# Mutations in a minibinder directed at DecR

Target, the DNA-binding transcriptional activator DecR: MIDKTDRKLLALLQQDCTLSLNELAEAVNLTSTPCWKRIKRLEEEGIILGKVALLDGDKLGLSLTAFVRIKTQQHSSQWYQNFVAQVESFPEVLSFYRMAGEFDYLMQVQVADMKSYDNFYKKLVSAVPGLLDVTSNFAMERIKSTTHLPL

Starting minibinder: MSEEERGIRRVLTMTFREEDLEKAADEFFELAREMLRENPGYPISMEIRLREIGDGLYELRFEIRQ

Co-folded model of the target and the binder:
């Protein structure tokens, strides 16, 4: 179970995972050993998935965001398994969801420019037969994008 | 200007048979990039759509609104 101390540790870690064990322990009024045990348990339970750097895509030249909505009449488990496996392998795809409603799937794609999107688009439709109702809408402004969960 | 006040819509459409998808996509994206260069304002929306239109025919459509 996640208690208030665990939530505070998680909140601190998702803001800055470079905090030392001593800094984390002090922030939650623990000594180092019980703090370490809590963090270890949160890792072992799969609540903490890992630690990564956050990158500014615009400064790296990855400035084009597309939201791709797919409607399909394909219903076999073989088609679905291939589709998911192919999309999961594409580094351009940042998120991928099976949807309820008018569209069956939604993915978020990050690339440098329209030429890069062209290359991705052709790769997608070649790798997944039967993707014949695909709508790509481009984000004109990134107003908010965060990995932080509301703890 | 009336067009500036209402937004300007520009559309590129290409129809093709399924076996020609890769060739059509190559040509389509080249033309889409040309359309963006010729209309350098900030669009208020931008969309690419692929769909089946019947009888083994398919459509790629690129639309910008400014």
């Amino acid at each position: 179970m996640i208690d208030k101390t665990d939530r505070k540790l998680l909140a601190l870690l998702q803001q800055d995972c470079t905090l030392s064990l001593n800094e984390l322990a002090e922030a939650v009024n623990l000594t180092s050993t019980p703090c370490w045990k809590r963090i270890k348990r949160l890792e072992e339970e799969g609540i903490i998935l890992g630690k990564v750097a956050l990158l500014d895509g615009d400064k790296l030249g990855l400035s084009l965001t597309a939201f791709v909505r797919i409607k399909t009449q394909q219903h076999s488990s073989q088609w679905y398994q291939n589709f998911v496996a192919q999309v999961e392998s594409f580094p351009e795809v940042l998120s991928f969801y099976r949807m309820a409603g008018e569209f069956d799937y939604l993915m978020q794609v990050q690339v440098a420019d329209m030429k890069s999107y062209d290359n991705f688009y052709k790769k997608l439709v070649s790798a997944v037969p039967g993707l014949l109702d695909v709508t790509s809408n481009f984000a004109m402004e990134r107003i908010k994008s965060t990995t932080h969960l509301p703890l | 200007m009336s067009e500036e006040e209402r937004g300007i819509r520009r559309v590129l459409t290409m129809t093709f048979r399924e076996e020609d998808l890769e060739k059509a996509a190559d040509e389509f994206f080249e033309l889409a990039r040309e359309m963006l260069r010729e209309n350098p304002g900030y669009p208020i929306s931008m969309e690419i759509r692929l769909r089946e239109i019947g009888d083994g025919l398919y459509e790629l459509r690129f639309e910008i609104r400014q």

The site on DecR comprised a helical face, from Met114 to Ser126, and an adjacent strand, from Leu132 to Phe138, followed by a loop bearing Met140. The binder's second helix lay against the helical face, while its second strand paired with the target strand through backbone hydrogen bonds. All structures and binding effects described here were computed, not measured.

## p.Phe29Arg and p.Glu47Thr

Introducing p.Phe29Arg and p.Glu47Thr into the binding region strongly disfavored predicted binding. The binder's helical Phe29 had packed against target Met114, Tyr117, Asp118 and Tyr121, and its strand residue Glu47 had hydrogen-bonded to target Asn137. The mutant could not be placed reliably, perhaps because a charge entered a largely nonpolar patch.

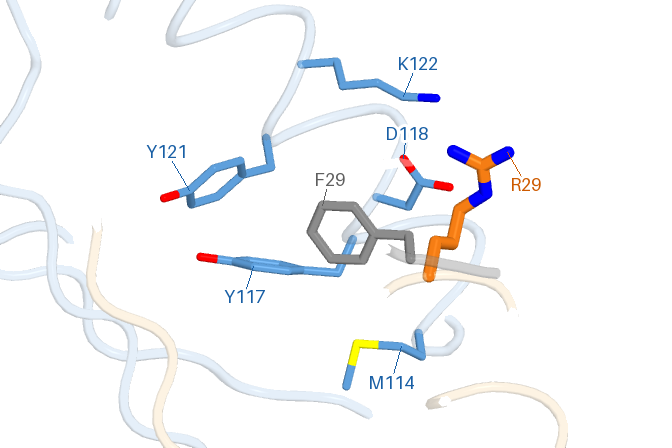
p.Phe29Arg overlaid on the earlier pose, with the old side chain gray, the new one orange, and target residues including Met114 and Tyr121 blue. Each close-up shows one of several predicted models, with close polar atoms joined by dashes; a bond that most other predictions lack is treated as absent in the text.

## p.Leu36Tyr and p.Ile48Val

The outcome of p.Leu36Tyr with p.Ile48Val was a large loss of predicted binding, with no dependable pose. Binder Leu36 had rested on target Met114, and Ile48 on target Tyr117, Tyr121 and Phe138. Tyrosine may have crowded the first contact, or valine underfilled the second.

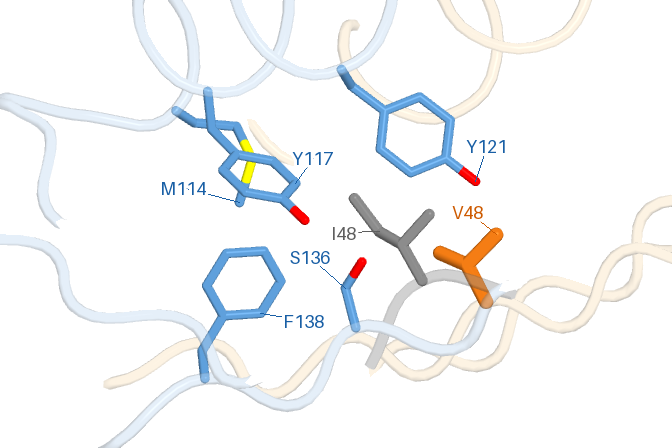
p.Ile48Val overlaid on the earlier pose, beside target Tyr117, Tyr121 and Phe138.

## p.Phe29Asp, p.Ile44Leu, p.Ile48Ser and p.Arg51Lys

After p.Phe29Asp, p.Ile44Leu, p.Ile48Ser and p.Arg51Lys, the binder was predicted to bind far more loosely, and its placement was uncertain. Its Ile44 and Arg51 had only grazed DecR, so the likelier cause was the loss of nonpolar packing by Phe29 and Ile48 against the target's aromatic residues.

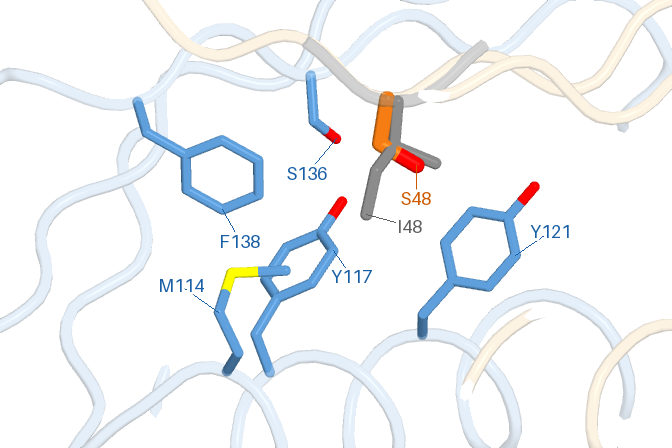
p.Ile48Ser beside target Tyr117, Tyr121 and Phe138.

## p.Met46Phe and p.Tyr58Asn

For p.Met46Phe with p.Tyr58Asn, the consequence was much worse predicted binding. Binder Met46 had fitted among target Met114, Phe138 and Met140, while Tyr58, on the third strand, had touched target Leu132. A rigid ring may not fit where flexible methionine did, but no reliable pose was available to confirm this.

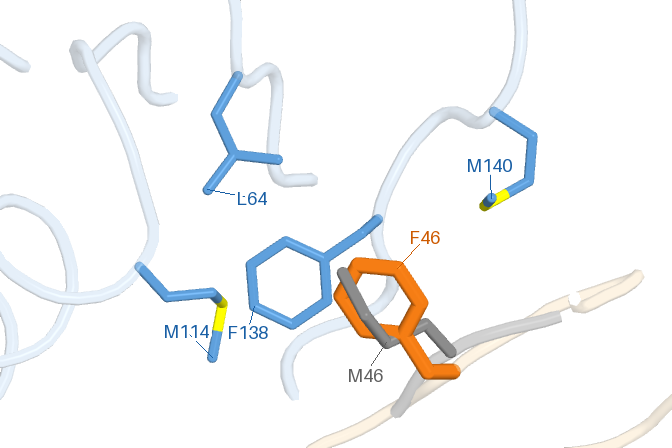
p.Met46Phe beside target Met114, Phe138 and Met140.

## p.Leu36Ala and p.Leu50Ala

Against DecR, the p.Leu36Ala and p.Leu50Ala mutant was predicted to perform far worse than the best design so far. Binder Leu36 had covered target Met114, and Leu50 had paired with the backbone of target Val134. Alanine can still pair, so lost nonpolar bulk more plausibly explained the lack of a settled pose.

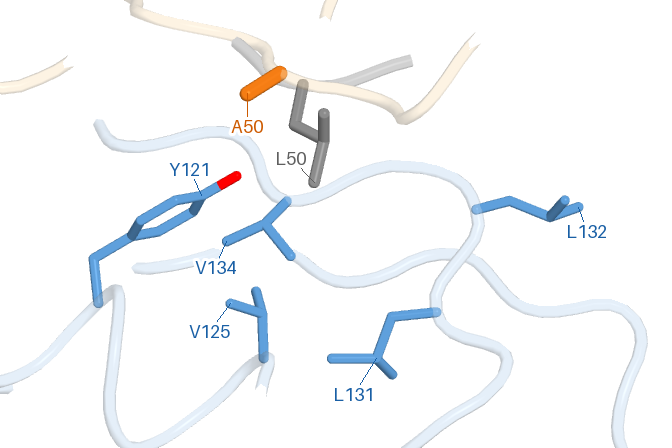
p.Leu50Ala beside target Val125, Leu131 and Val134.

## p.Asp26Trp and p.Ile44Met

With p.Asp26Trp and p.Ile44Met, the complex was expected to form less readily. Binder position 26 exchanged a salt bridge to target Lys122 for packing against it, while position 44 remained marginal. Binder Arg49 gained a hydrogen bond to target Thr135, but Arg33 and Ile48 lost packing on target Met114 and Tyr117, respectively.

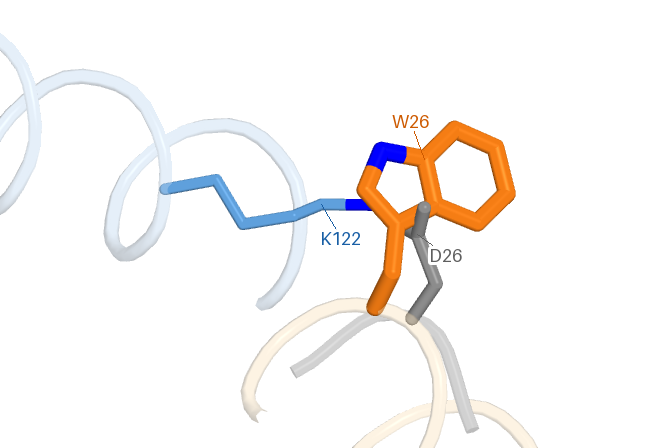
p.Asp26Trp beside target Lys122.

## p.Phe29His and p.Leu60Met

Within the binding region, p.Phe29His and p.Leu60Met strongly disfavored modelled binding, leaving no trustworthy pose. Binder Phe29 and Leu60 had both contacted target Tyr121. Histidine's smaller, more polar ring may have suited that surface poorly.

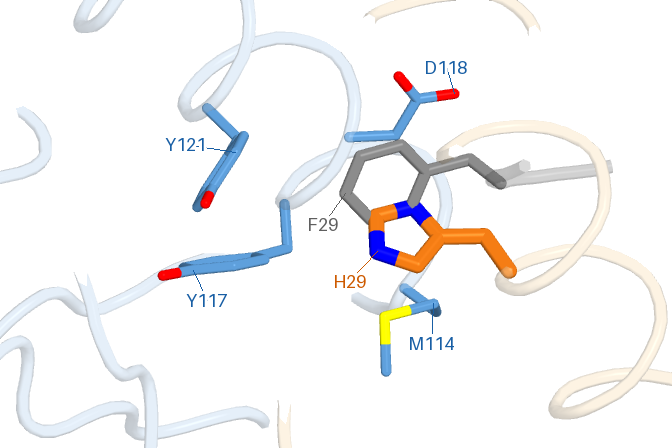
p.Phe29His overlaid on the earlier pose, beside target Met114, Tyr117 and Tyr121.

## p.Ile44Lys and p.Met46Gln

The outcome of p.Ile44Lys with p.Met46Gln was a loss of predicted binding. Binder Lys44, like isoleucine, only brushed target Met140. Gln46 kept the backbone bond to target Phe138 and packing on Phe138 and Met140 but lost Met114, suggesting that an amide matched this nonpolar cluster less well. Contacts with target Tyr117, Ser126 and Leu132 were lost elsewhere.

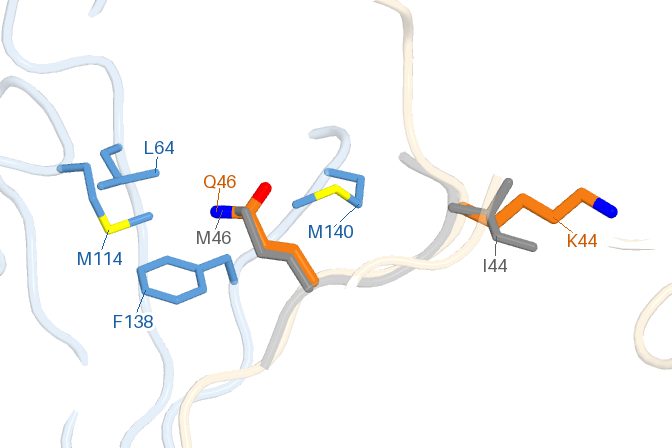
p.Met46Gln and p.Ile44Lys beside target Met114, Phe138 and Met140.

## p.Arg51Leu and p.Glu52Lys

After p.Arg51Leu and p.Glu52Lys, the binder was predicted to bind more tightly, and both mutations were carried forward. On its pairing strand, Arg51 had scarcely reached target Leu132, whereas Leu51 packed against Asp133. Lys52 preserved the backbone bond to target Leu132 and added packing there. New packing by binder Ile48, Arg49 and Leu50 may have helped offset the loss of contacts from Glu22 and Tyr58.

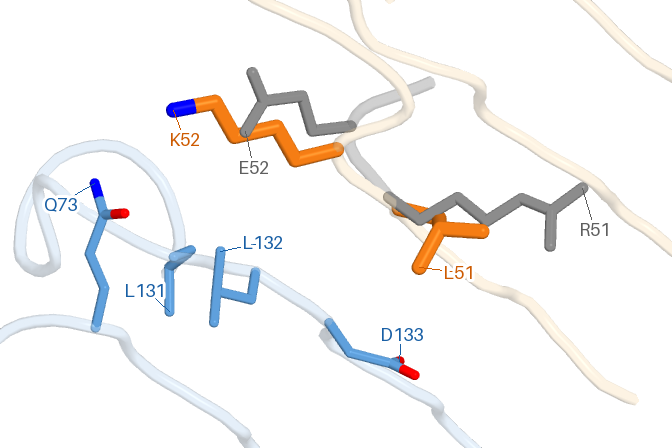
p.Glu52Lys and p.Arg51Leu beside target Gln73, Leu132 and Asp133.

## p.Leu21Phe and p.Glu47Gln

For p.Leu21Phe with p.Glu47Gln, predicted binding improved, and both were retained. Binder Leu21 had by then only skimmed target Val125, whereas the larger Phe21 lay against Lys122 and Val125. Gln47 stayed on target Thr135 but lost the hydrogen bond to Asn137. Broader helix packing was a plausible cause, though neither mutation was tested alone.

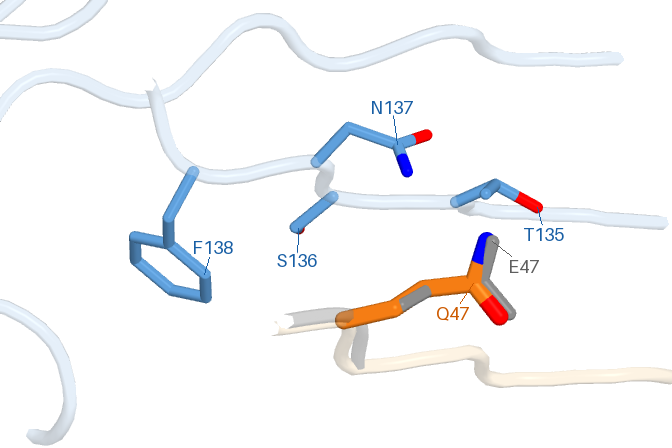
p.Glu47Gln beside target Thr135 and Asn137.

## p.Ala25Leu, p.Tyr42Leu, p.Ser45Asn and p.Leu50Asp

The mutant combining p.Ala25Leu, p.Tyr42Leu, p.Ser45Asn and p.Leu50Asp was predicted to perform far worse than the best design so far, with no credible placement. Binder Ala25 had touched target Lys122, Tyr42 had hydrogen-bonded to the backbone of target Met140 and Glu141, and Ser45 had been peripheral. Leu50 had packed on target Val125 and Leu131, probably poor neighbors for a carboxylate.

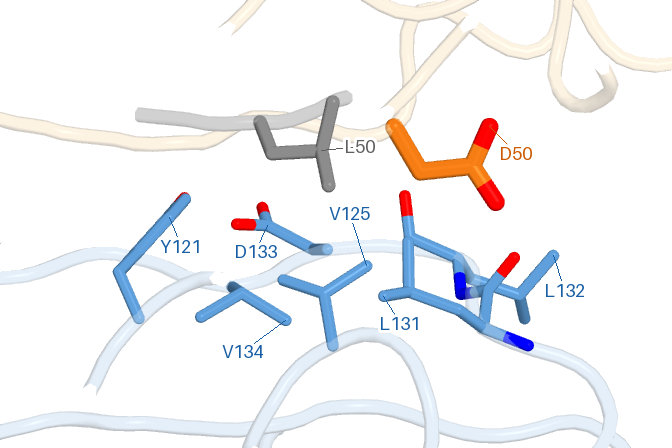
p.Leu50Asp overlaid on the earlier pose, beside target Val125, Leu131 and Val134.

## p.Arg33Leu and p.Pro43Asn

With p.Arg33Leu and p.Pro43Asn, the complex was expected to form about as readily, and neither was kept. Binder Leu33 still touched target Met114 but gave up the Asp118 salt bridge and Lys115 contact. Asn43 hardly reached target Met140, and binder Leu36 left Met114. Relief of repulsion between Arg33 and target Lys115 may have balanced these losses.

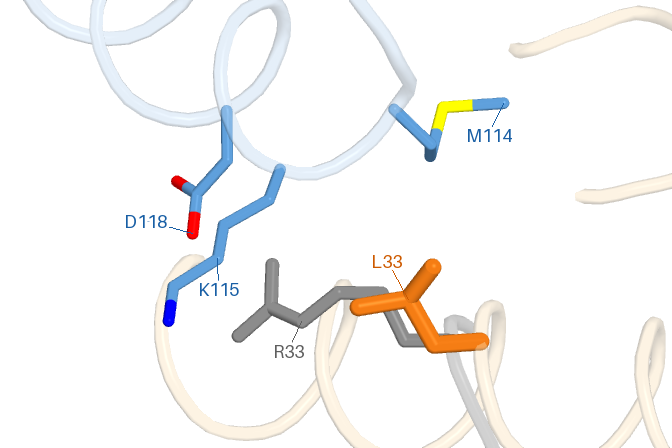
p.Arg33Leu beside target Met114, Lys115 and Asp118.

## p.Phe21Val, p.Met46Ile, p.Ile48Leu and p.Tyr58Trp

Together, p.Phe21Val, p.Met46Ile, p.Ile48Leu and p.Tyr58Trp strongly disfavored predicted binding, and the pose became uncertain. Binder Phe21 had contacted the target helix, Tyr58 target Leu131, and Met46 and Ile48 both target Met114 and Phe138. All the replacements were hydrophobic, suggesting that shape also mattered.

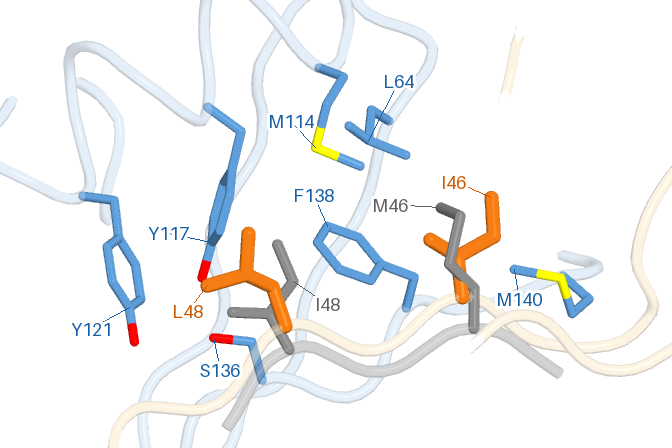
p.Ile48Leu and p.Met46Ile overlaid on the earlier pose, beside target Met114, Tyr121 and Phe138.

## p.Arg33Lys, p.Arg49Lys, p.Leu50Val and p.Leu60Gln

The outcome of p.Arg33Lys, p.Arg49Lys, p.Leu50Val and p.Leu60Gln was a large loss of computed binding, without a reliable complex. Binder Arg33 and Arg49 had formed salt bridges with target Asp118 and Asp133. Lysine preserves charge, so poorer packing of position 50 on target Val125, or of 60 on Tyr121, seemed more likely responsible.

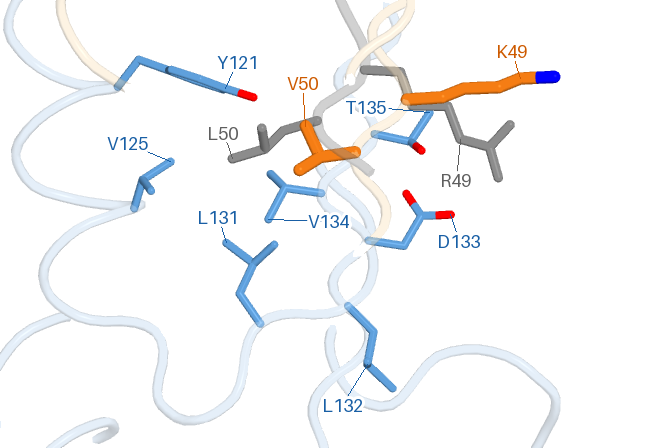
p.Leu50Val and p.Arg49Lys overlaid on the earlier pose, beside target Val125, Asp133 and Thr135.

## p.Phe29His and p.Leu50Val

After p.Phe29His and p.Leu50Val, the binder was predicted to bind much more loosely and could not be positioned with confidence. Both mutations shrank side chains that had met the target helix, Phe29 around Tyr121 and Leu50 at Val125, possibly leaving gaps.

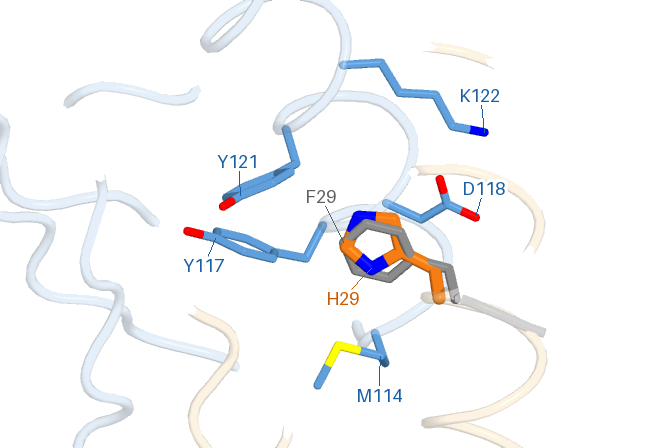
p.Phe29His overlaid on the earlier pose, beside target Met114, Asp118 and Tyr121.

## p.Pro43Phe and p.Leu60Tyr

For p.Pro43Phe with p.Leu60Tyr, predicted binding worsened greatly. The new rings kept the respective contacts with target Met140 and Tyr121, but binder Phe21 lost target Lys122 and Phe29 lost target Met114. The added bulk may have displaced the binder's helix.

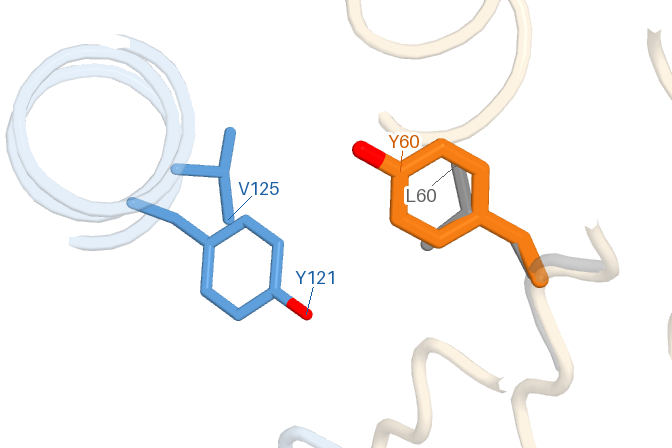
p.Leu60Tyr beside target Tyr121 and Val125.

## p.Arg33Ile and p.Leu50Tyr

Against DecR, the p.Arg33Ile and p.Leu50Tyr mutant was predicted to perform on par with the best design so far and was not retained. Binder Ile33 packed on target Met114 and Lys115 without the Asp118 salt bridge. Tyr50 reached target Tyr121 while binder Leu60 lost it, suggesting that packing was merely redistributed.

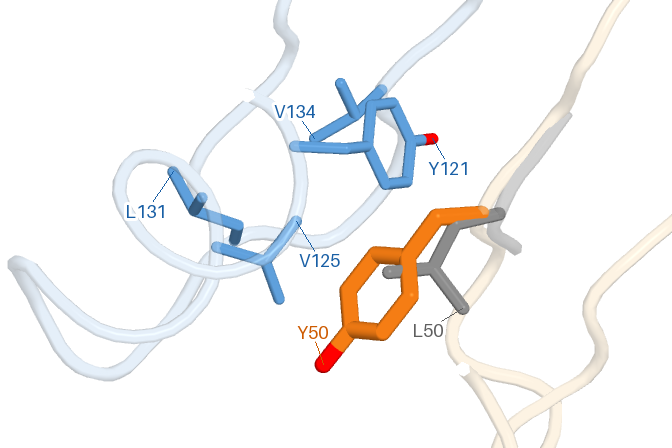
p.Leu50Tyr beside target Tyr121, Val125 and Val134.

## p.Glu22Leu, p.Asn39Trp, p.Tyr42Arg and p.Ile44Gly

With p.Glu22Leu, p.Asn39Trp, p.Tyr42Arg and p.Ile44Gly, the complex was expected to form more readily, and all four were carried forward. Binder Leu22 packed against target Lys122, which glutamate had only grazed. In the loop, Arg42 kept the hydrogen bond to the backbone of target Met140 but not Glu141. Positions 39 and 44 still made little or no contact. The gain may have been partly indirect, since binder Phe21 reached target Tyr121 and Gln47 hydrogen-bonded to target Asn137.

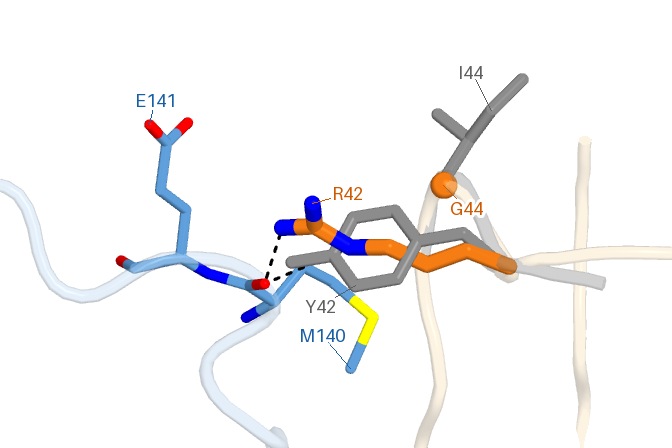
p.Tyr42Arg and p.Ile44Gly beside target Met140 and Glu141.

## p.Pro43Ala and p.Arg49Ser

Within the binding region, p.Pro43Ala and p.Arg49Ser disfavored predicted binding. Binder Ala43 retained little of proline's contact with target Met140. Ser49, short and uncharged, lost the salt bridge to target Asp133 and the packing on Thr135, and the bond from binder Gln47 to target Asn137 also disappeared.

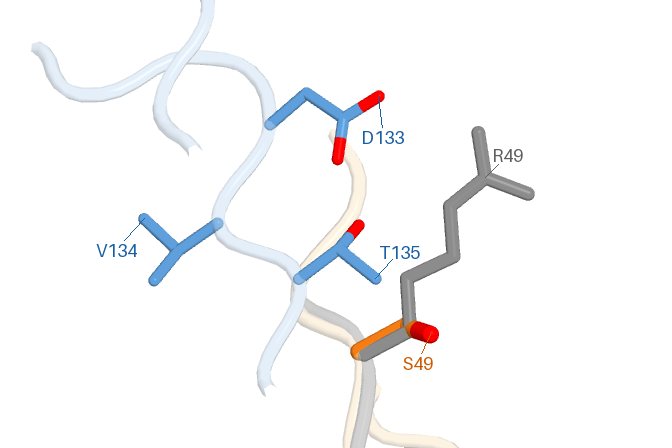
p.Arg49Ser beside target Asp133, Val134 and Thr135.

## The final design and the preferences of DecR

The best design overall carried p.Leu21Phe, p.Glu22Leu, p.Asn39Trp, p.Tyr42Arg, p.Ile44Gly, p.Glu47Gln, p.Arg51Leu and p.Glu52Lys. It was predicted to bind far better than the starting design, through a confidently modelled interface.

Final minibinder: MSEEERGIRRVLTMTFREEDFLKAADEFFELAREMLREWPGRPGSMQIRLLKIGDGLYELRFEIRQ

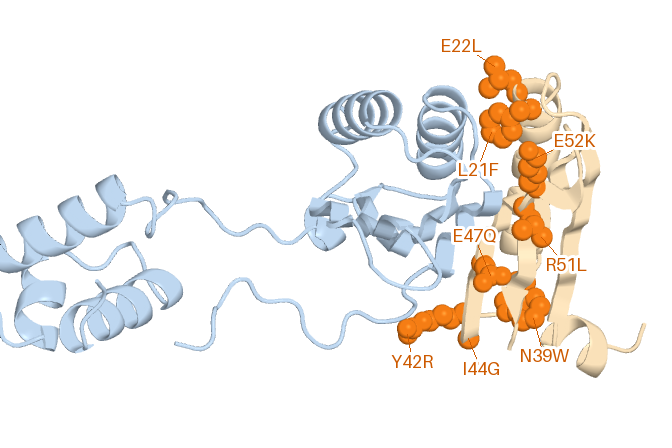
The final complex, with the target pale blue, the binder pale orange and side chains that differ from the start as orange spheres.

The predictions favored a binder strand paired with target Leu132 to Phe138 through the backbones of positions 46, 48, 50 and 52. Beside it, they favored closely fitted nonpolar side chains: Phe29, Leu36, Met46, Ile48 and Leu60 over the target patch formed by Met114, Tyr117, Tyr121 and Phe138, and leucine at 50 against target Val125, where tyrosine was also tolerated.

Around this core, the preferred design placed Phe21 and Leu22 on the target helix, Leu51 and Lys52 along the target strand, and Arg42 and Pro43 on target Met140. It kept salt bridges from Asp26 to target Lys122 and from Arg49 to target Asp133, whereas the bridge from Arg33 appeared replaceable by aliphatic packing. The predictions argued against polar replacements in the core, smaller side chains at 48 or 50, and rings at 46 or 60, although each preference was inferred from mutations made in combination.